# Designing a nanobody against a Dyella pathogenicity locus protein

The target is the Pathogenicity locus protein from Dyella, or possibly one domain of it.

Target sequence: MEQFSDWERGCLLDVPGIGLAVVSRLEQIGICTLDQLADAEVDDVLLQISTLLGAACWRTSPQARVAVMLAVALARHSAPLASSR

Starting nanobody, numbered sequentially along the chain: QVQLQESGGGSVQAGGSLTLSCAASGYPLSRLRRGWFRQAPGKENEGVAAISSDGSSTTYADSVKGRFTISRDNAKDTVYLRMNSLKPEDTAIYYCASLGLNPGTLTFNNYWGQGTQVTVSS

Co-folded model of the target and the binder:
């Protein structure tokens, strides 16, 4: 399974509401780079993860929505600390 | 507005040590990940080390693992890079960088210092 690089993972994990579980769920639905995450739509990510988990309540959680919104916003903002280069 | 100021650069012989500091001021945003990059003459910018907001997680370039240590003191809003066993190939301008989050607008900002020269003579 493809994973975020150590630099990208470190950047994501420092965003409020984004822990190891959220990062792992992104990887499990096939999002493993910030470039891929930048192209994602928040509602699509929430749906895919909730389907993966079999937990529709997660999809409707305000905390989950904010976490995914921040992850996508980080990816779209071009974070230099997320890359060794 | 946020300003980052590096200090502690200079000249040292190979095998020596230096500690860089980077203090932030004008801080209205949430403090997140901070780190150090370097650029040697004729080379691309290279990530050296990064540290999480609470200091619990660190990332290092392979070329510096075991020799460099990043740390932060959040009470002083300062990040440090302790460089031991310095080699001529560590010669570069070192830049500190910080990621901030505005919680009101959910927007991120990247901040860079002006750089400090580190020169390692053989």
């Amino acid at each position: 399974m493809e994973q975020f690089s150590d630099w990208e993972r470190g950047c994501l994990l420092d965003v409020p509401g984004i822990g190891l579980a959220v990062v792992s769920r992104l990887e499990q639905i096939g999002i493993c780079t910030l470039d891929q995450l930048a192209d994602a739509e928040v509602d699509d990510v929430l749906l895919q993860i909730s389907t993966l988990l079999g937990a529709a309540c997660w999809r409707t959680s305000p905390q989950a929505r904010v976490a995914v919104m921040l992850a996508v916003a980080l990816a779209r903002h071009s974070a230099p600390l997320a890359s060794s280069r | 507005q946020v300003q980052l100021q590096e200090s502690g650069g200079g000249s040292v012989q190979a095998g020596g040590s230096l500690t860089l500091s980077c203090a932030a001021s004008g801080y209205p945003l949430s403090r997140l990940r901070r780190g150090w990059f370097r650029q040697a003459p004729g080379k691309e910018n290279e990530g050296v080390a990064a540290i999480s907001s609470d200091g619990s997680s660190t990332t290092y370039a392979d070329s510096v693992k075991g020799r460099f240590t990043i740390s932060r003191d959040n009470a002083k809003d300062t990040v440090y890079l302790r460089m031991n066993s310095l080699k001529p190939e560590d010669t570069a301008i070192y830049y500190c960088a910080s990621l901030g989050l505005n919680p009101g607008t959910l927007t991120f900002n990247n901040y860079w210092g002006q750089g400090t020269q580190v020169t390692v003579s053989s």

All structures here are predictions, and every verdict on binding was computed from their interfaces rather than measured.

## CDR3 and the target's leucines

Round 1 tried L99I in the nanobody's CDR3, and predicted affinity fell sharply. Leu99 had rested against Leu74 in a target helix, but the variant had no reliable binding pose. Isoleucine is just as hydrophobic but branches closer to the backbone, which may have suited this loop less well.

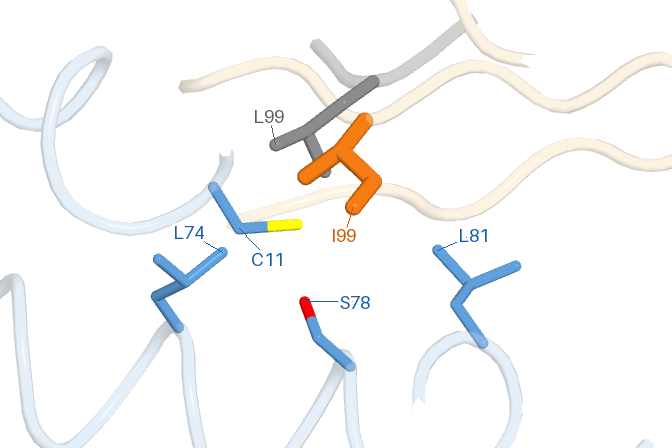
L99I near target Cys11, Leu74 and Leu81, with the old side chain in gray, the new one in orange and target residues in blue. Dashes in these pictures mark polar contacts in a single prediction; the discussion ignores those that don't recur across predictions.

Round 2 combined L99W, L106W and N110L, and the modelled interface deteriorated badly. The binder's Leu99 and Leu106 had contacted target Leu74 and Leu70, while its Asn110 hydrogen-bonded to the backbone of target Ser78. No convincing complex emerged. The tryptophans may have been too bulky, and a leucine side chain cannot make that hydrogen bond.

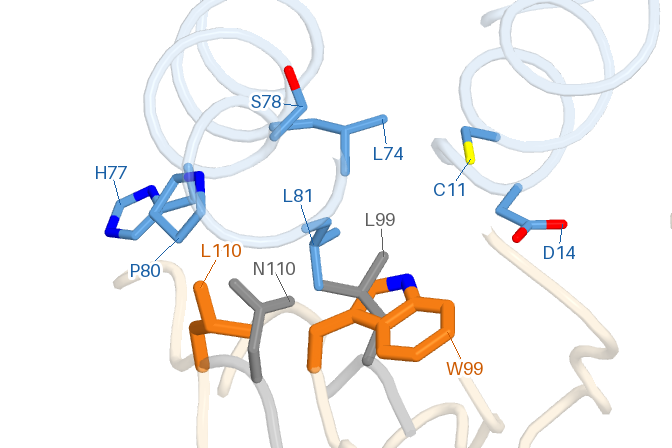
N110L and L99W beside target Leu74, His77, Ser78 and Pro80.

## Loop positions beside the contact surface

With P28I in CDR1, round 3 gave a far poorer predicted binder. Pro28 had made no consistent contact with the target and the variant could not be placed with confidence, so the contacts offer no explanation. The starting design remained the parent, the design each new round built on.

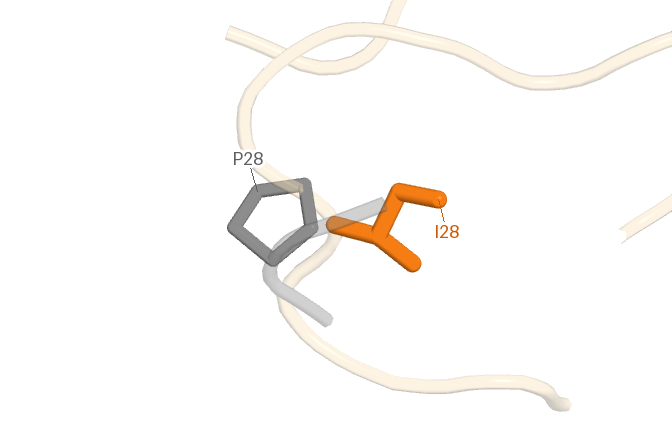
P28I, with no target residue close enough to draw.

T105N, the CDR3 substitution in round 4, heavily underperformed in silico. Thr105 also lacked a lasting target contact, leaving it unclear why this polar exchange gave no dependable pose.

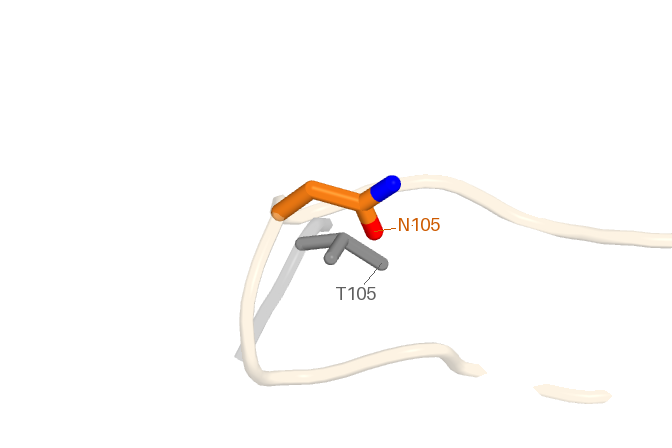
T105N, with no target residue within drawing range.

## Aliphatic side chains across the CDRs

Round 5 brought L32V, A97V and L106I, and predicted affinity dropped steeply. The original residues had lain against target Asp14, Leu81 and Leu70, respectively. All the replacements branch at the beta carbon, which might have disturbed the fit, but the pose was too uncertain to say.

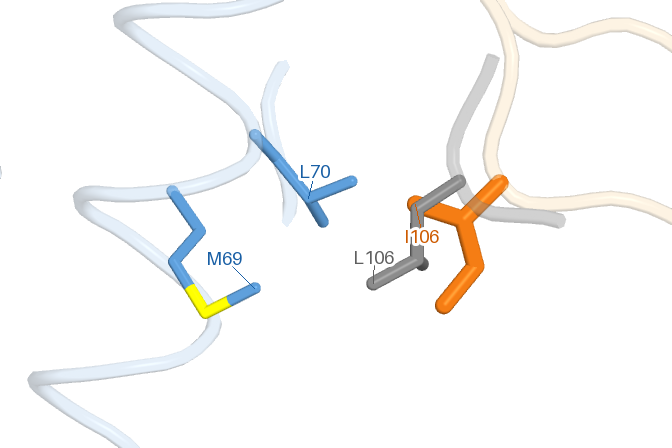
L106I next to target Met69 and Leu70.

In round 6, P28I, S57I and N109R went in together, and the modelled interface improved. Ser57 in CDR2 had made no regular contact, whereas Ile57 packed against target Leu13, a natural hydrophobic pairing. Ile28 stayed off the target, and Arg109 only grazed target His77, as the asparagine had.

Elsewhere, the binder's Ala50 gained target Leu81, Leu99 gained Ala79, Ala97 traded Leu81 for Pro80, and Phe37 lost Pro80. Ile57 is a plausible contributor, though no variant isolated it. All three substitutions entered the new parent, including the P28I that had fared so poorly alone.

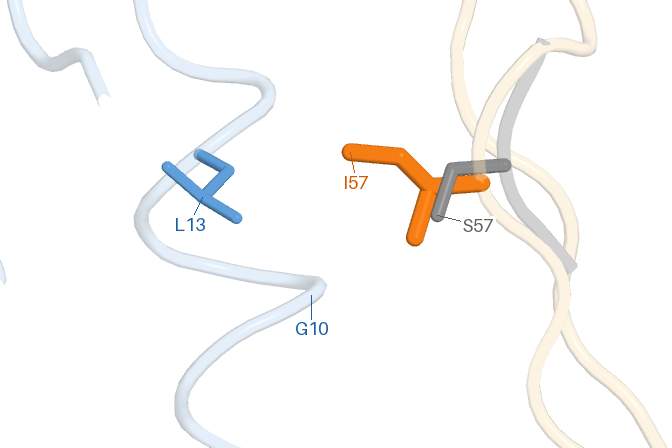
S57I alongside target Gly10 and Leu13.

Round 7 tested L99I on this parent and produced a much poorer predicted binder. Leu99 now sat against Ala79 in the target's C-terminal tail, and the isoleucine variant had no trustworthy pose. Side-chain shape may have mattered in this background too.

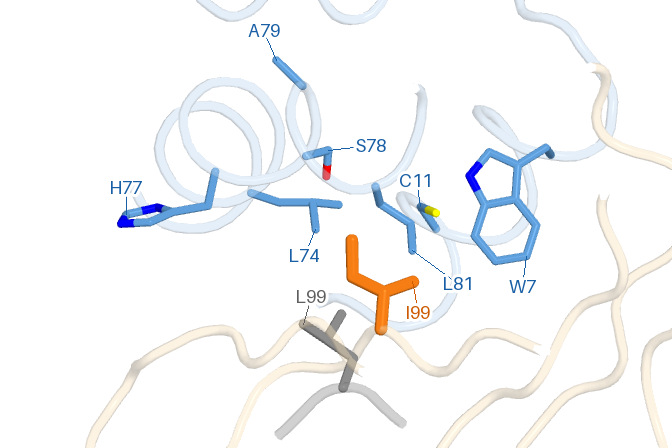
L99I among target Leu74, His77, Ala79 and Leu81.

## Between the target's early helix and its tail

Predicted affinity fell a long way with R33S in round 8. Arg33 in CDR1 had stretched across target Gly10, Cys11 and Leu81, hydrogen-bonding to the Leu81 backbone while its own backbone bonded to Asp14. Serine is too short to span helix and tail, which probably explains why no clear binding mode remained.

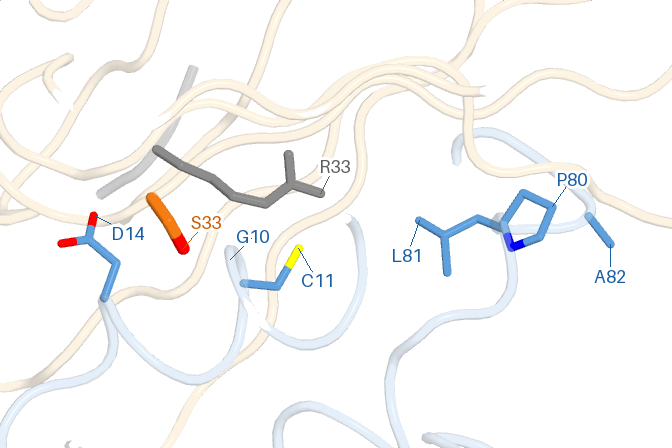
R33S facing target Gly10, Cys11, Asp14 and Leu81.

Round 9's A50Y, I57N and N110F underperformed in silico by a wide margin. Ala50 had nestled against target Trp7 and Leu81, Ile57 had covered Leu13, and Asn110 had hydrogen-bonded to His77 and the Ser78 backbone. With no credible pose to inspect, crowding by tyrosine, lost hydrophobic packing and lost hydrogen bonds all remain possible causes.

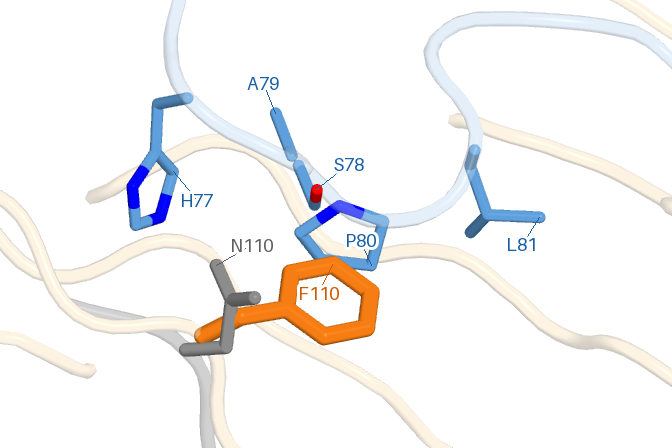
N110F laid onto the parent's pose, near target His77, Ser78 and Pro80.

Round 10 made the CDR1 substitution G35N, and the modelled interface deteriorated severely. Gly35 had only brushed target Leu81, and the variant did not settle into a reliable complex. Glycine may leave room for that leucine which a side chain would take up.

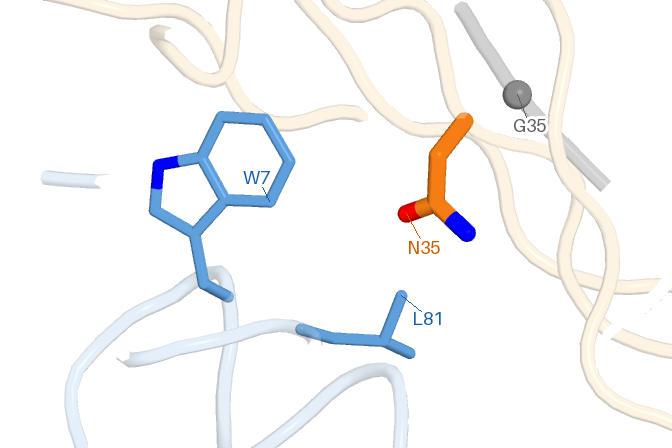
G35N near target Trp7 and Leu81.

## CDR1 and the region around target Asp14

Round 11 restored proline with I28P and added L32Y and R109Y, yielding a far poorer predicted binder. Ile28 had no stable contact, Leu32 had leaned on target Asp14, and Arg109 had skimmed His77. The variant's placement was uncertain, and these modest contacts do not explain so large a loss.

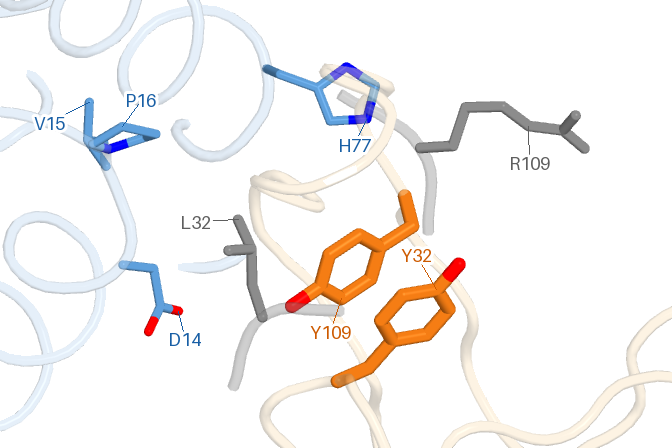
L32Y and R109Y with target Asp14, Pro16 and His77.

L32F, S98Y and L101I followed in round 12, where predicted affinity plunged. Leu32 had met target Asp14, Ser98 had lightly touched Pro80, and Leu101 had packed between Pro16 and Leu70. Either the new rings or the altered branching could have spoiled the fit, and no firm pose was available to distinguish them.

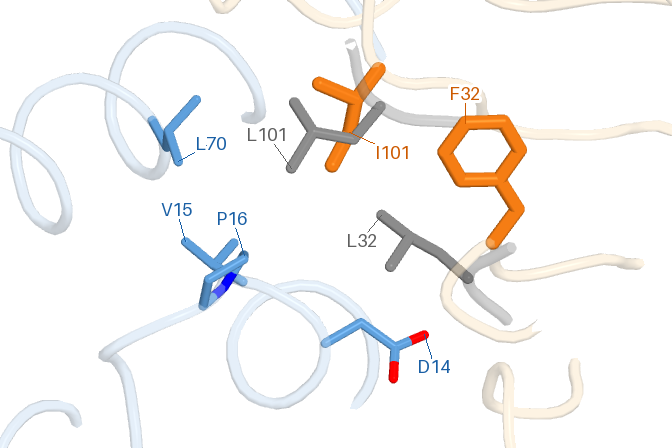
L101I and L32F around target Asp14, Pro16 and Leu70.

R31P, in round 13, outperformed the parent in silico. Neither arginine nor proline at this CDR1 position held a contact with the target, but framework residue Phe37 regained its packing against target Pro80. Proline restricts the backbone, so it may have steadied the loop just ahead of Arg33. The substitution was carried forward.

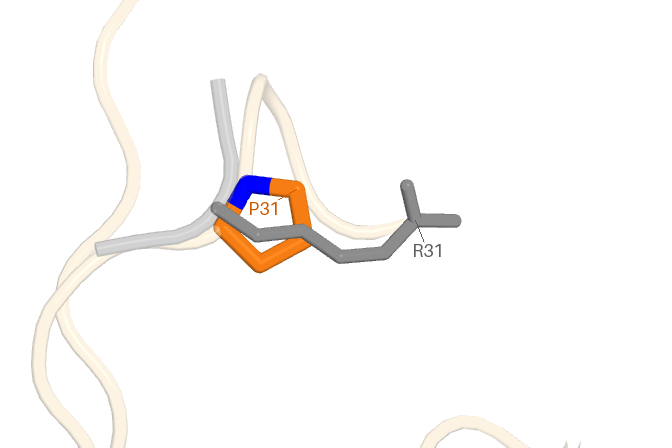
R31P, with no target residue near enough to show.

## The faces of the target's helices

Round 14 combined G35A, F108N and R109L, and the modelled interface deteriorated drastically. Phe108 in CDR3 had occupied a largely hydrophobic patch formed by target Val15, Leu70, Ala73, Leu74 and His77. Gly35 and Arg109 had made only glancing contacts. Replacing the ring with a small polar amide is a likely reason that no secure pose was found, though it was not tested alone.

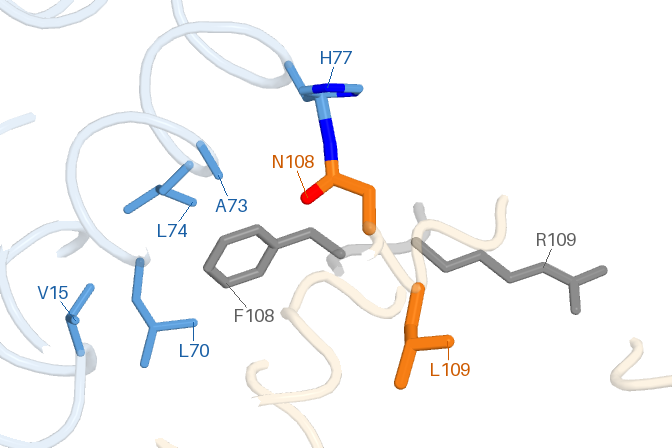
F108N and R109L by target Val15, Leu70, Ala73, Leu74 and His77.

In round 15, S52L in CDR2 gave a poorer predicted binder. Ser52 had touched target Asp14, and the larger leucine also reached Trp7, Gly10 and Cys11. However, the binder's Arg33, while gaining packing on Trp7, lost its contact with Gly10 and its hydrogen bonds to the Trp7 and Leu81 backbones. The binder's Asp54 also came close to the like-charged target Asp14. Leucine seems to have bought its extra contact by intruding on the arginine's space.

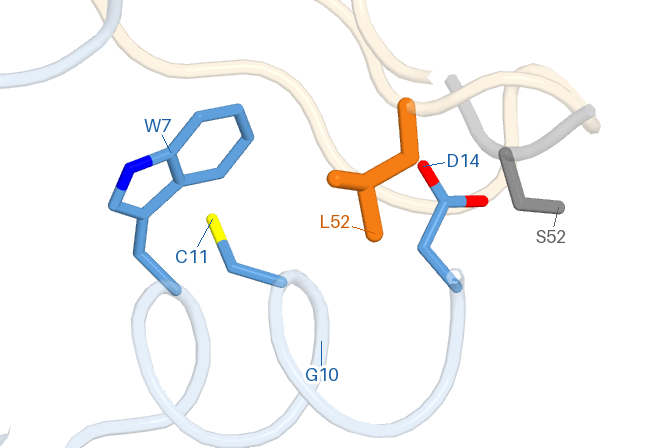
S52L against target Trp7, Gly10, Cys11 and Asp14.

Predicted affinity sank far below the parent's with L32F, S98V and L106F in round 16. Leu32 had by now only grazed target Asp14 and Pro16, Ser98 had brushed Pro80, and Leu106 had packed against Leu70. Each replacement added bulk, possibly too much, but the variant could not be reliably positioned.

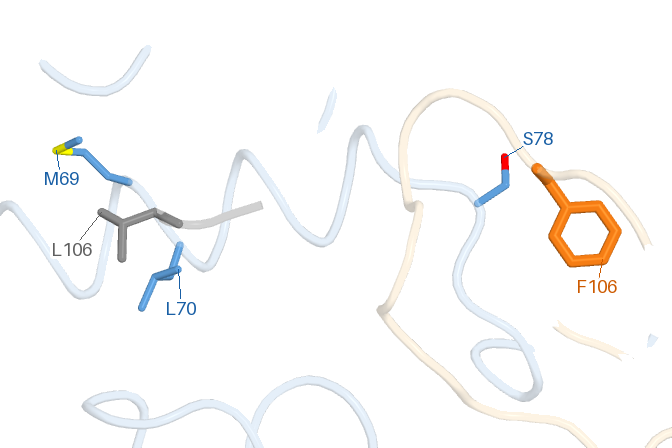
L106F overlaid on the parent's pose, beside target Met69 and Leu70.

## CDR3 along the target's tail

Round 17 introduced S98T, L106P and N110P, which underperformed severely in silico and left the pose unresolved. Ser98 had been marginal at target Pro80, but Leu106 had covered Leu70, and Asn110 had bonded to His77 and the Ser78 backbone. Proline cannot reproduce those side-chain bonds, and a pair of prolines could also have reshaped CDR3.

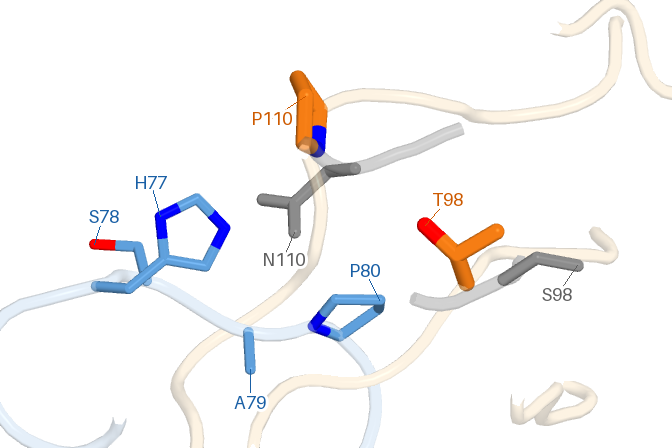
N110P and S98T superposed on the parent's pose, near target His77, Ser78 and Pro80.

With L32F, G35D and L99A in round 18, the modelled interface deteriorated greatly. Leu32 and Gly35 had touched the target only lightly, while Leu99 had lain against target Ala79 and Pro80. No well-defined complex was predicted. Alanine may have left a gap, and aspartate would have put a charge beside hydrophobic target Leu81.

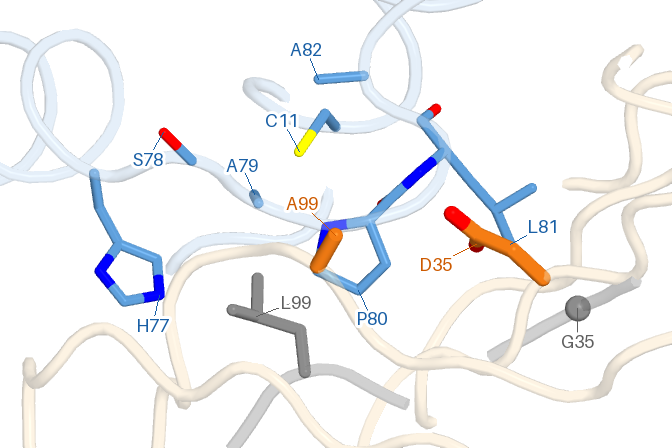
L99A and G35D placed on the parent's pose, near target Ala79, Pro80 and Leu81.

Round 19 tried S30D, L99I and T105N, and predicted affinity stayed about level. Positions 30 and 105 had no persistent target contact before or after. Ile99 merely skimmed target Leu74, His77, Ala79 and Pro80, while the binder's Ser52 lost Asp14 and Phe108 lost Val15. The parent was retained. L99I and T105N had each been very costly alone in earlier parents, so their effects apparently depend on the surrounding sequence.

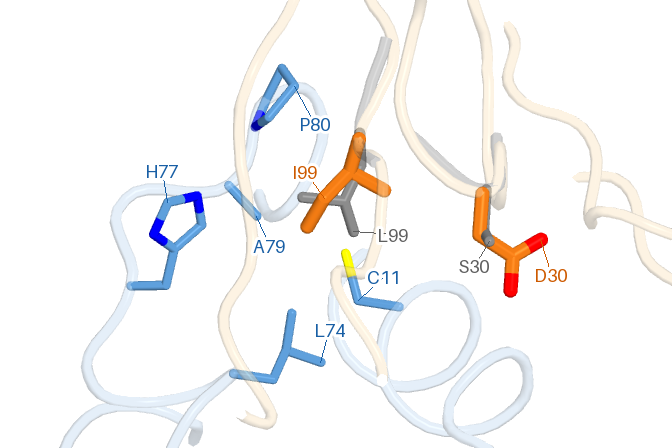
L99I and S30D, with target Leu74, His77, Ala79 and Pro80.

## What this target wants from a binder

The best design came from round 13 and carried P28I, R31P, S57I and N109R. It was a far better predicted binder than the starting nanobody, with a confidently modelled interface.

Final sequence: QVQLQESGGGSVQAGGSLTLSCAASGYILSPLRRGWFRQAPGKENEGVAAISSDGSITTYADSVKGRFTISRDNAKDTVYLRMNSLKPEDTAIYYCASLGLNPGTLTFRNYWGQGTQVTVSS

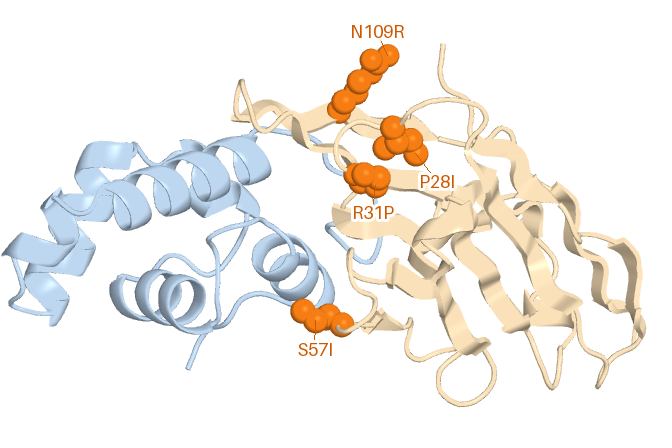
The final complex, with the target in pale blue, the binder in pale orange and side chains that differ from the start as orange spheres.

The predictions favor a binder that holds both target helices and the tail. The clearest single-substitution evidence supports a long, hydrogen-bonding Arg33 linking the early helix to target Leu81, a small Ser52 and Gly35 around it, and Pro31 in the loop just before it.

The rest is supported mainly by modelled contacts and combined substitutions. On the binder, aromatic Phe108 and aliphatic Leu101 and Leu106 cover the patch around target Pro16, Leu70 and Leu74. Hydrophobic Ile57 meets target Leu13, compact Ala50 sits by Trp7, and polar Ser53 bonds to Asp14. Along the tail, Leu99 and Phe37 supply packing, while the amide of Asn110 bonds to target His77 and Ser78.

The predictions disfavor shortening Arg33, crowding it from position 52, or giving position 35 a side chain. Combinations that added aromatic bulk or replaced Phe108 or Asn110 also fared poorly. Even conservative substitutions and positions off the interface could shift predicted affinity sharply, so each is best judged in the parent that will carry it.